The target is a DUF4406 domain-containing protein from Burkholderiales.

Target sequence: MTTLYLAGPMSGIVDADGVPNLNFPLFNAEAARLRALGYTVVNPAEINGGAAELVACAAMTPAELKAHWRKCMRRDIPAMMECDAIALLPNWFKSKGAKLEVRIGSDLDMPINMAADLVDRVWDFSDLDYEEVA

Starting minibinder: DALGRQWVLLTRRFIRRYARRADVTDDDGDDPPDRLMARMEALRRNNPRPDAATMREFREIMAELRQ

The predicted pose of the binder on its target:
């Protein structure tokens, strides 16, 4: 069974009304979609209780948010390292946390894909090997 | 199809090339590698079923991401 770690931006993301939502709707929707395809998904938005984290973060000062970010990273990086692959949400490269996760995963030779590319079936990521023909 | 597989494999390669070059301390995501990633995401978003011209543009973006 292939286990995916879902990575993407959380902090600074707001809904249409300008209200912070930590991008949880997108994380949760993709996790549900990938699970329906047969993947096991480690979704950071679920690990800390979802809605409770949204309420807590809304009350934080910038300094408290930075401390919270460190706490999340200390929890999330070990969880990511236990996964088979990383699946990336849009705009992930605008997030320091996601960029750090991708750098670590890349240096550890973990498969890294855009989540949107995982559409038809559970892949054995070795099946995606390809030699580019110039 | 064959282009769909190439698309996925090129995206994996681009992400790995990006990872070796990006400044992970950059909070804004606007350094040169980040801008190339943004162009790649826009290309993918605008071309959900890529054709040969799309693949050519993707390879050009990848070539700008220096080894």
């Amino acid at each position: 069974m292939t286990t995916l770690y879902l990575a993407g931006p959380m902090s600074g993301i707001v809904d249409a009304d300008g209200v912070p939502n930590l991008n949880f709707p997108l994380f949760n929707a993709e996790a549900a979609r990938l699970r329906a395809l047969g993947y096991t998904v480690v979704n950071p938005a679920e690990i800390n209780g979802g809605a409770a984290e949204l309420v807590a973060c809304a009350a934080m000062t910038p300094a408290e948010l930075k401390a919270h970010w460190r706490k999340c990273m200390r929890r999330d990086i070990p969880a990511m390292m236990e996964c088979d692959a990383i699946a990336l949400l849009p705009n992930w490269f605008k997030s320091k946390g996601a960029k750090l996760e991708v750098r670590i995963g890349s240096d550890l030779d973990m498969p890294i894909n855009m989540a949107a590319d995982l559409v038809d079936r559970v892949w054995d990521f070795s099946d995606l090997d390809y030699e580019e023909v110039a | 199809d064959a282009l769909g597989r190439q698309w996925v494999l090129l995206t994996r390669r681009f992400i790995r090339r990006y990872a070796r070059r990006a400044d992970v301390t950059d909070d804004d995501g606007d350094d040169p590698p980040d801008r190339l990633m943004a162009r790649m995401e826009a290309l993918r978003r605008n071309n959900p079923r890529p054709d040969a011209a799309t693949m050519r543009e993707f390879r050009e973006i990848m070539a700008e991401l220096r080894q």

Every structure and binding outcome here comes from a computed prediction, not a measurement.

## Variant 1

Computed against the starting design, our first baseline, R12M/R16Y/D34W is strongly negative for binding. Binder Arg16 and Asp34 give up salt bridges to target Asp109 and Lys99, and their aromatic replacements pack elsewhere. Binder Met12 meets target Pro111 and Tyr130 instead of Asn113 and Leu128, and the binder shifts. The new packing seems a poor substitute for the charged side chains.

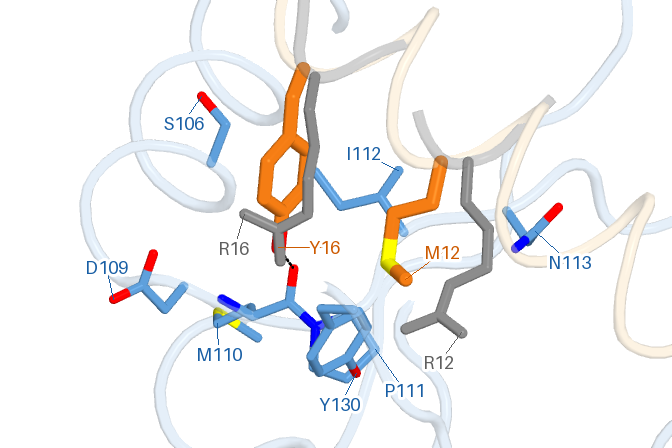
R16Y and R12M near target Asp109, Pro111, Asn113 and Tyr130, with old side chains gray, new ones orange and target residues blue. The close-ups each come from a single predicted structure, whose polar contacts are dashed; the text follows the consensus of the predictions, so the two can differ.

## Variant 2

Here L9I/Y18L lowers predicted binding. Binder residue 9 moves from target Tyr130 to Leu128, while Leu18 still reaches target Trp92, now without an aromatic ring. The binder's loop residues Asp23 and Val24 let go of target Lys99, so the cost may extend beyond the mutated sites.

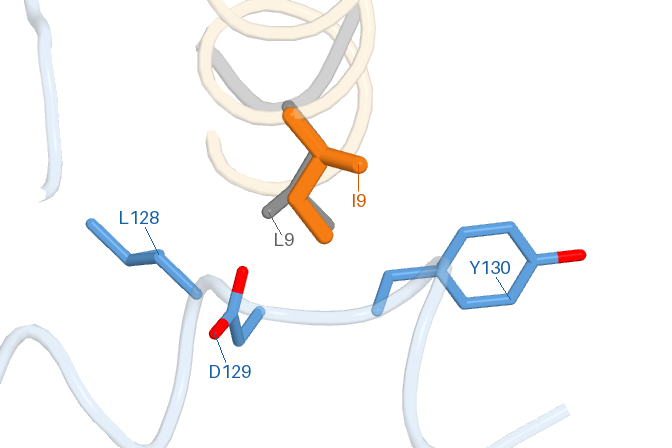
L9I beside target Leu128, Asp129 and Tyr130.

## Variant 3

The predicted affinity flag for R12H/M37G is down. Binder His12 trades the arginine's contacts for others, including a hydrogen bond to the backbone of target Ile112. Gly37 removes the methionine that lay against target Trp92 and Phe93, which plausibly uncovers those rings and loosens the binder's second helix.

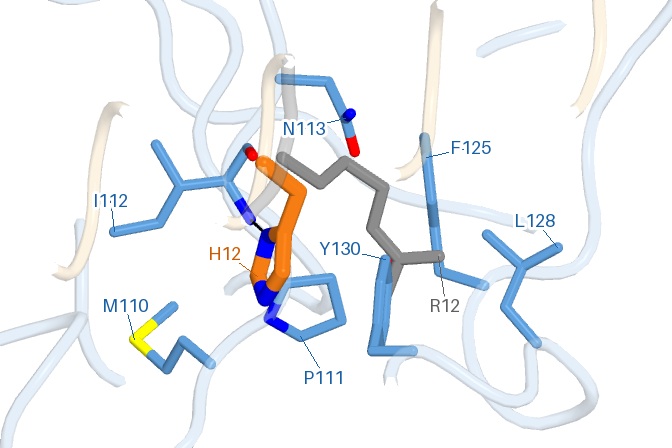
R12H among target Pro111, Ile112, Asn113, Leu128 and Tyr130.

## Variant 4

Model output for R5Q/L10F/A19L: impaired binding to the target. Binder Gln5 settles against target Trp123 and Leu128, and Leu19 against target Val102 and Arg103, while Phe10 finds no lasting partner. The binder repositions, however, and its Val8, Arg12 and Ile15 part from target Asp117, Asn113 and Leu88. Those losses may outweigh the local gains.

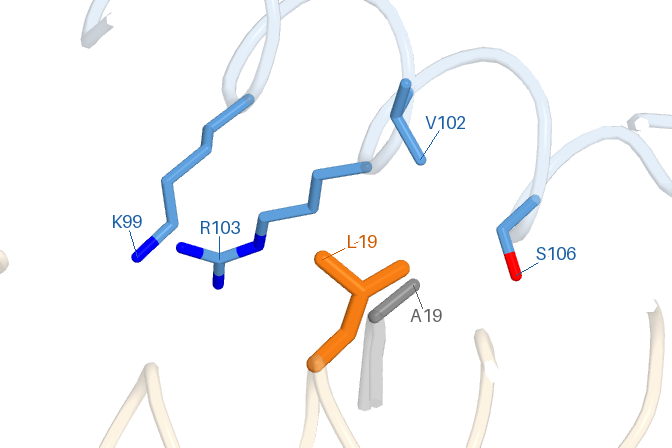
A19L near target Val102, Arg103 and Ser106.

## Variant 5

Consider R13E/V24I: relative to the baseline, predicted affinity is about the same. Binder residue 13 loses its hydrogen bond to the backbone of target Tyr130. Ile24 keeps the valine's packing against target Lys99, Leu100 and Arg103 and adds Lys96. The effects may cancel, or both may be small. The baseline stays.

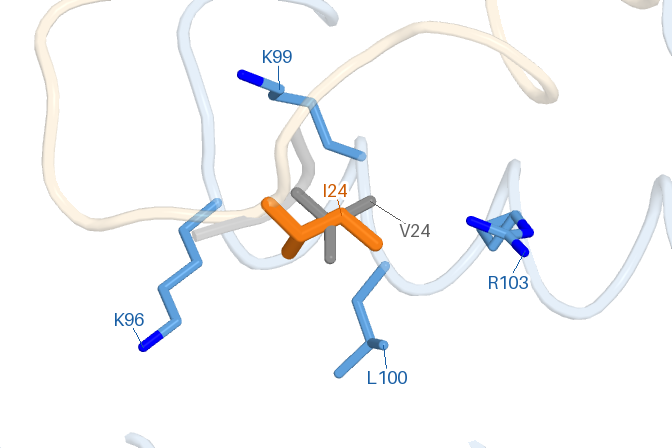
V24I with target Lys96, Lys99, Leu100 and Arg103.

## Variant 6

Computed against the baseline, W7K/L9F is strongly negative for binding. In the baseline, binder Trp7 only grazes target Asp117, and Leu9 rests on target Tyr130. The variant cannot be placed reliably on the target, so there are no new contacts to explain the drop.

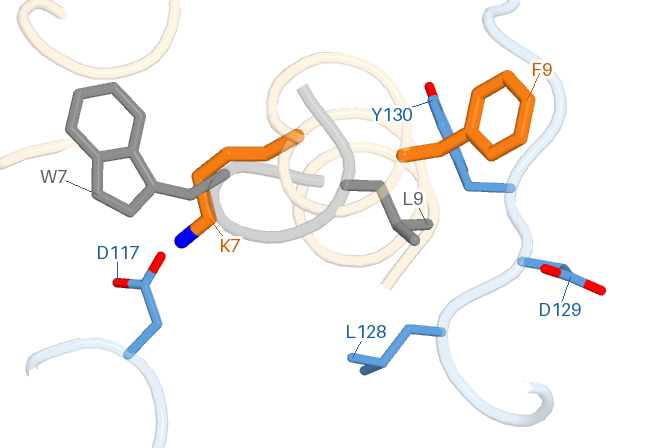
L9F and W7K laid onto the earlier design's pose, near target Asp117, Leu128 and Tyr130.

## Variant 7

Here V8K/R16W/V24W lowers modelled binding. Binder Lys8 retains the valine's partners, but Trp16 exchanges the salt bridge to target Asp109 for packing on Tyr130. Binder Trp24 reaches only target Lys99, where valine also met Leu100 and Arg103, suggesting that a large ring fits this spot poorly.

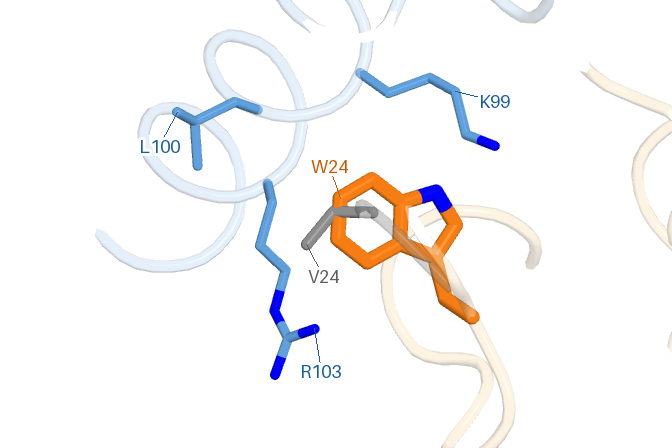
V24W near target Lys99, Leu100 and Arg103, with the old binder laid onto the new pose.

## Variant 8

For Q6M/Y18T/E41W, the predicted affinity flag is sharply down. No trustworthy pose emerges, so only the old contacts offer clues. Binder Gln6 had no regular partner, whereas Tyr18 lay on target Trp92, and Glu41 met target Pro90, Phe93 and the Asn91 backbone. Disturbing this aromatic patch at two points is a possible cause.

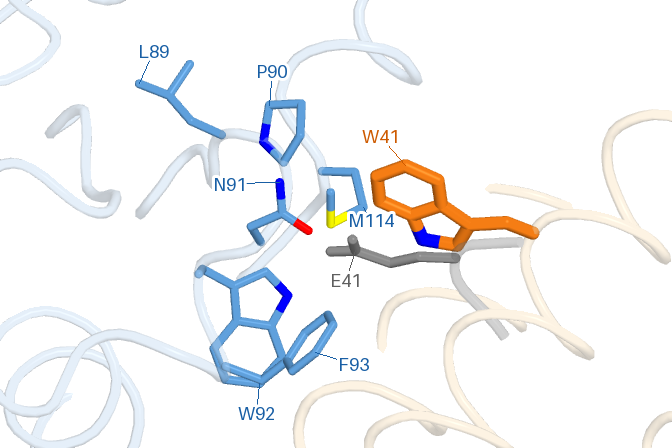
E41W beside target Pro90, Asn91, Trp92 and Phe93.

## Variant 9

Model output for Q6L/D34G: improved binding to the target. Binder Leu6 makes hydrophobic contact with target Tyr130 and Val133, where glutamine made nothing lasting. Gly34 gives up the salt bridge to target Lys99, so that pair appears dispensable. Binder Arg12 also gains hydrogen bonds to target Asn113 and the Ser126 backbone, plus packing on Phe125. Neither mutation is tested alone, and both carry forward as the new baseline.

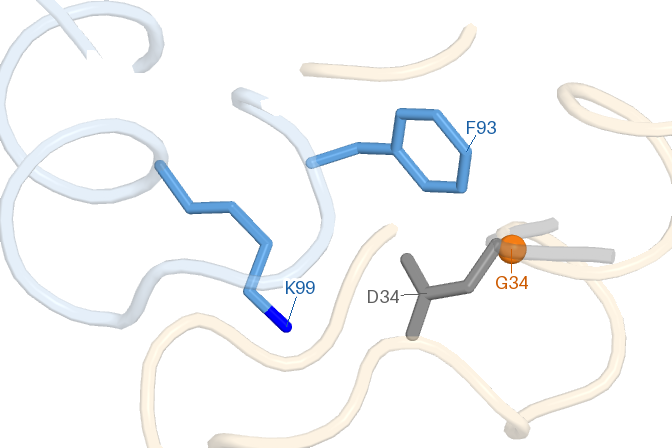
D34G near target Phe93 and Lys99.

## Variant 10

Consider L6Q/V24P/A42E: relative to the new baseline, predicted affinity is lowered. Back as glutamine, binder residue 6 keeps target Val133 but loses Tyr130. Pro24 drops the valine's packing against target Lys99 and Leu100, and binder residue 42 stays off the interface. Lost nonpolar contact is a likely explanation.

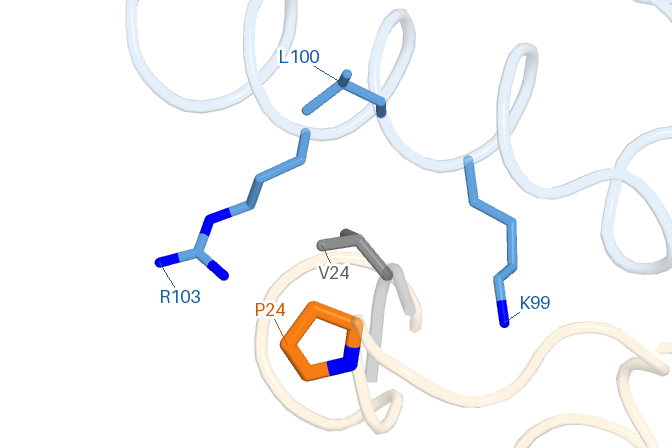
V24P beside target Lys99, Leu100 and Arg103.

## Variant 11

Computed against the baseline, V8R/T25G is negative for binding. Binder Arg8 stays on target Asp117 but leaves Trp123, and Gly25 loses a glancing contact with target Lys96. One helical turn from residue 8, binder Arg12 releases target Phe125 and Ser126, so part of the cost may be indirect.

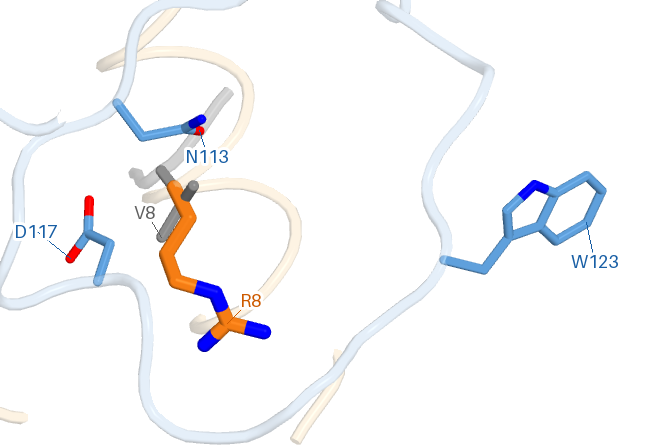
V8R with target Asn113, Asp117 and Trp123.

## Variant 12

Here L9F/D23S/A38P lowers predicted binding. Binder Phe9 fails to keep the leucine's contact with target Tyr130. Ser23 preserves the hydrogen bond to target Lys99, which uses the binder's backbone. Binder Pro38 has no stable partner and, lacking an amide hydrogen, may distort the second helix.

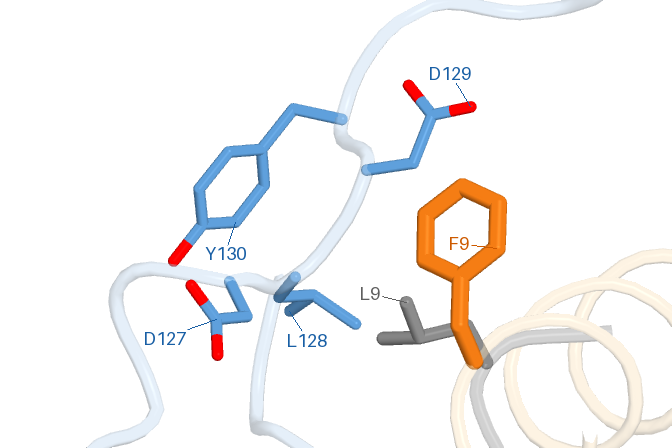
L9F near target Asp127, Leu128, Asp129 and Tyr130.

## Variant 13

The predicted affinity flag for L9N/A19L/A38M is far down. Binder Leu19 adds contact with target Arg103, and Met38 sits more fully on target Phe93. Polar Asn9, however, leaves target Tyr130, binder Arg12 loses target Phe125 and Ser126, and binder Arg5 approaches the like-charged target Arg121. Extra bulk elsewhere apparently cannot offset these changes along the first helix.

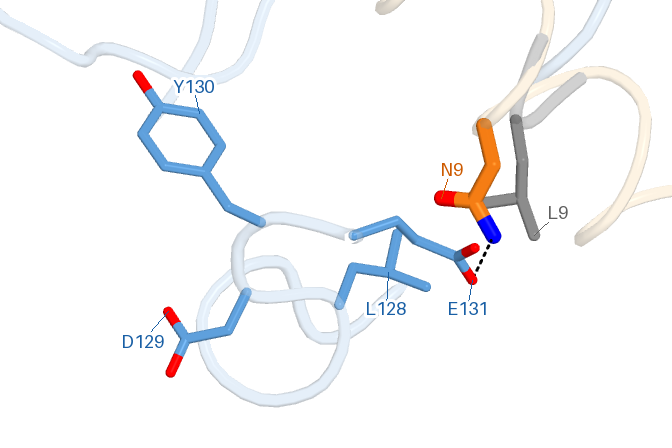
L9N beside target Leu128, Asp129 and Tyr130.

## Variant 14

Model output for L9S/Y18S/M37E: severely impaired binding to the target. Binder Ser9 loses target Tyr130, and Ser18 only brushes target Trp92, where tyrosine covered Trp92, Phe93 and Lys99. Binder Glu37 still meets both rings but puts a charge against them. The pose changes, consistent with these sites preferring larger or less polar side chains.

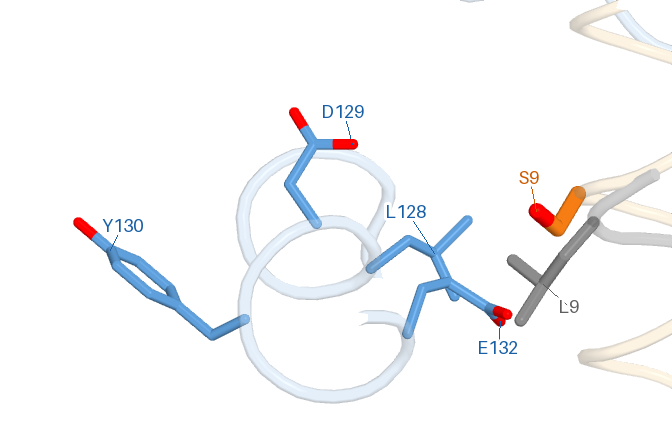
L9S near target Leu128, Asp129 and Tyr130.

## Variant 15

Consider L6Q/V8R/A53S: expected affinity falls below the baseline's. Binder Gln6 loses target Tyr130 and Val133, while Arg8 keeps target Asp117 and Trp123. Binder residue 53 remains out of contact. Binder Arg12 also loses hydrogen bonds to target Asn113 and Phe125, which may add to the cost of removing the leucine.

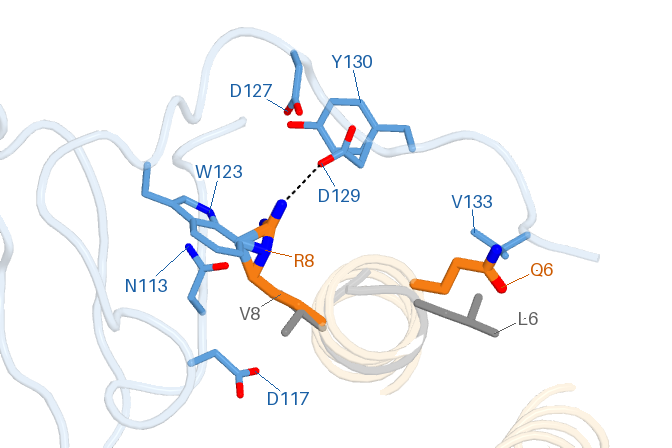
V8R and L6Q with target Asp117, Trp123, Tyr130 and Val133.

## Variant 16

Computed against the baseline, Y18H/D28G is negative for binding. Binder His18 keeps target Trp92 but no longer reaches Phe93 or Lys99. Binder residue 28 only skims target Lys94 before and after, making the smaller, more polar ring at position 18 the likelier cause.

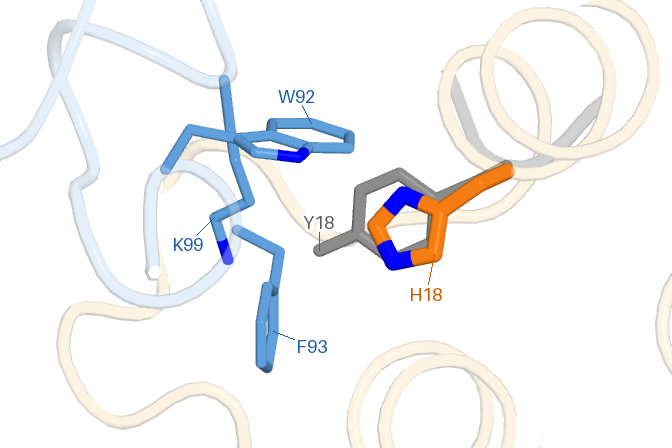
Y18H beside target Trp92, Phe93 and Lys99.

## Variant 17

Here R17V/D28G/G34S raises predicted binding. Binder Gly28 forms a backbone-to-backbone hydrogen bond with target Lys94, and its neighbor Asp27 bonds to the backbone of target Lys96. Glycine may let the loop settle closer, but D28G made no such bond in variant 16, so context seems to matter.

Binder Val17 has no persistent target contact, and Ser34 only grazes target Phe93 and Lys99, so any contribution from them is probably indirect. All three mutations enter the baseline.

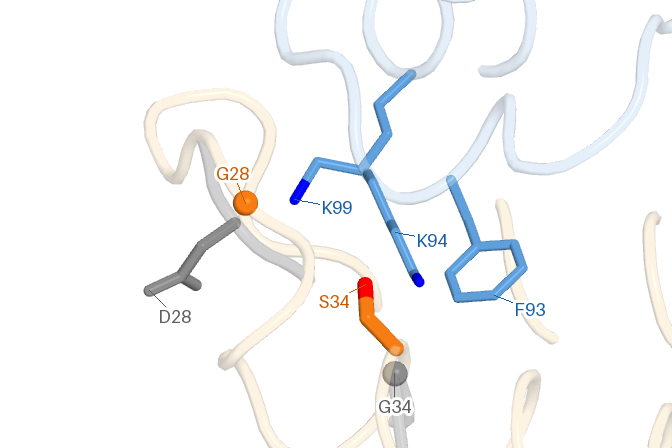
D28G and G34S near target Phe93, Lys94 and Lys99.

## Variant 18

For V8R/V24I, the predicted affinity flag is essentially flat. Binder Arg8 adds contact with target Trp123, and Ile24 with target Arg103. The binder's Ala19 and Ala22 gain backbone hydrogen bonds to that arginine, while its Asp26 and Arg12 lose bonds to target Lys99 and Ser126, respectively. Gains and losses appear to balance, and neither mutation is kept.

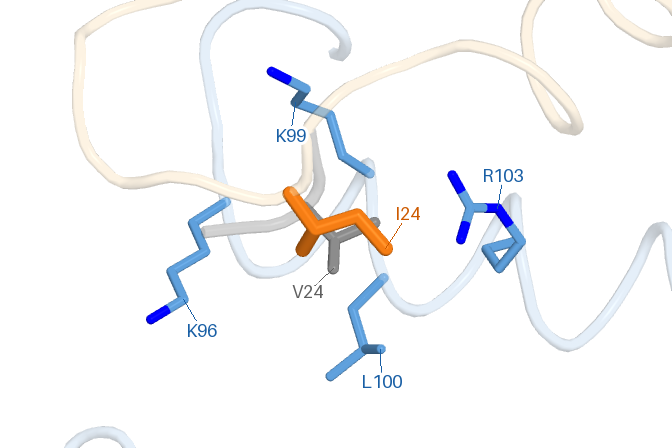
V24I among target Lys96, Lys99, Leu100 and Arg103.

## Final design

The overall best is variant 17, which carries Q6L/R17V/D28G/D34S relative to the start and is predicted to bind far better than that design.

Final sequence: DALGRLWVLLTRRFIRVYARRADVTDDGGDDPPSRLMARMEALRRNNPRPDAATMREFREIMAELRQ

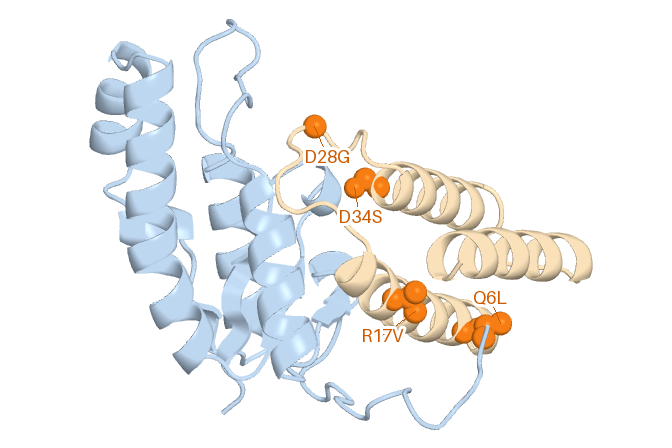
The whole final complex, with the target pale blue, the binder pale orange and the side chains that differ from the start as orange spheres.

## What the predictions favor

Every variant combines mutations, so preferences at single positions are inferences.

The predictions favor hydrophobic cover over target Trp92 and Phe93, supplied by a large aromatic at binder position 18 and a flexible nonpolar chain at 37. Every variant that replaces Tyr18 or Met37 fares worse. Binder Ile15 extends this cover to target Leu88, Ile112 and Met114.

On the binder's first helix, they favor keeping Leu9, which ends up against target Leu128, and Arg12, whose long side chain donates hydrogen bonds to target Asn113 and the backbone of Asp124 and Ser126. Binder Arg13, Arg16 and Arg44 pair with target Asp129, Asp127 and Asp117 in the final model. Leucine also appears preferable to glutamine at binder position 6, although the final contacts do not show why.

In the binder's loop, they favor valine or isoleucine at 24 against target Lys99 and Leu100, acidic residues at 26 and 31 around that lysine, and a backbone able to bond with target Lys94.

The changes to avoid are polar or aromatic replacements for binder Leu9, smaller residues at 18, glycine or a charge at 37, proline or tryptophan at 24, and loss of Arg12 or Arg16. Added bulk tends not to help predicted binding when established contacts are lost along with it.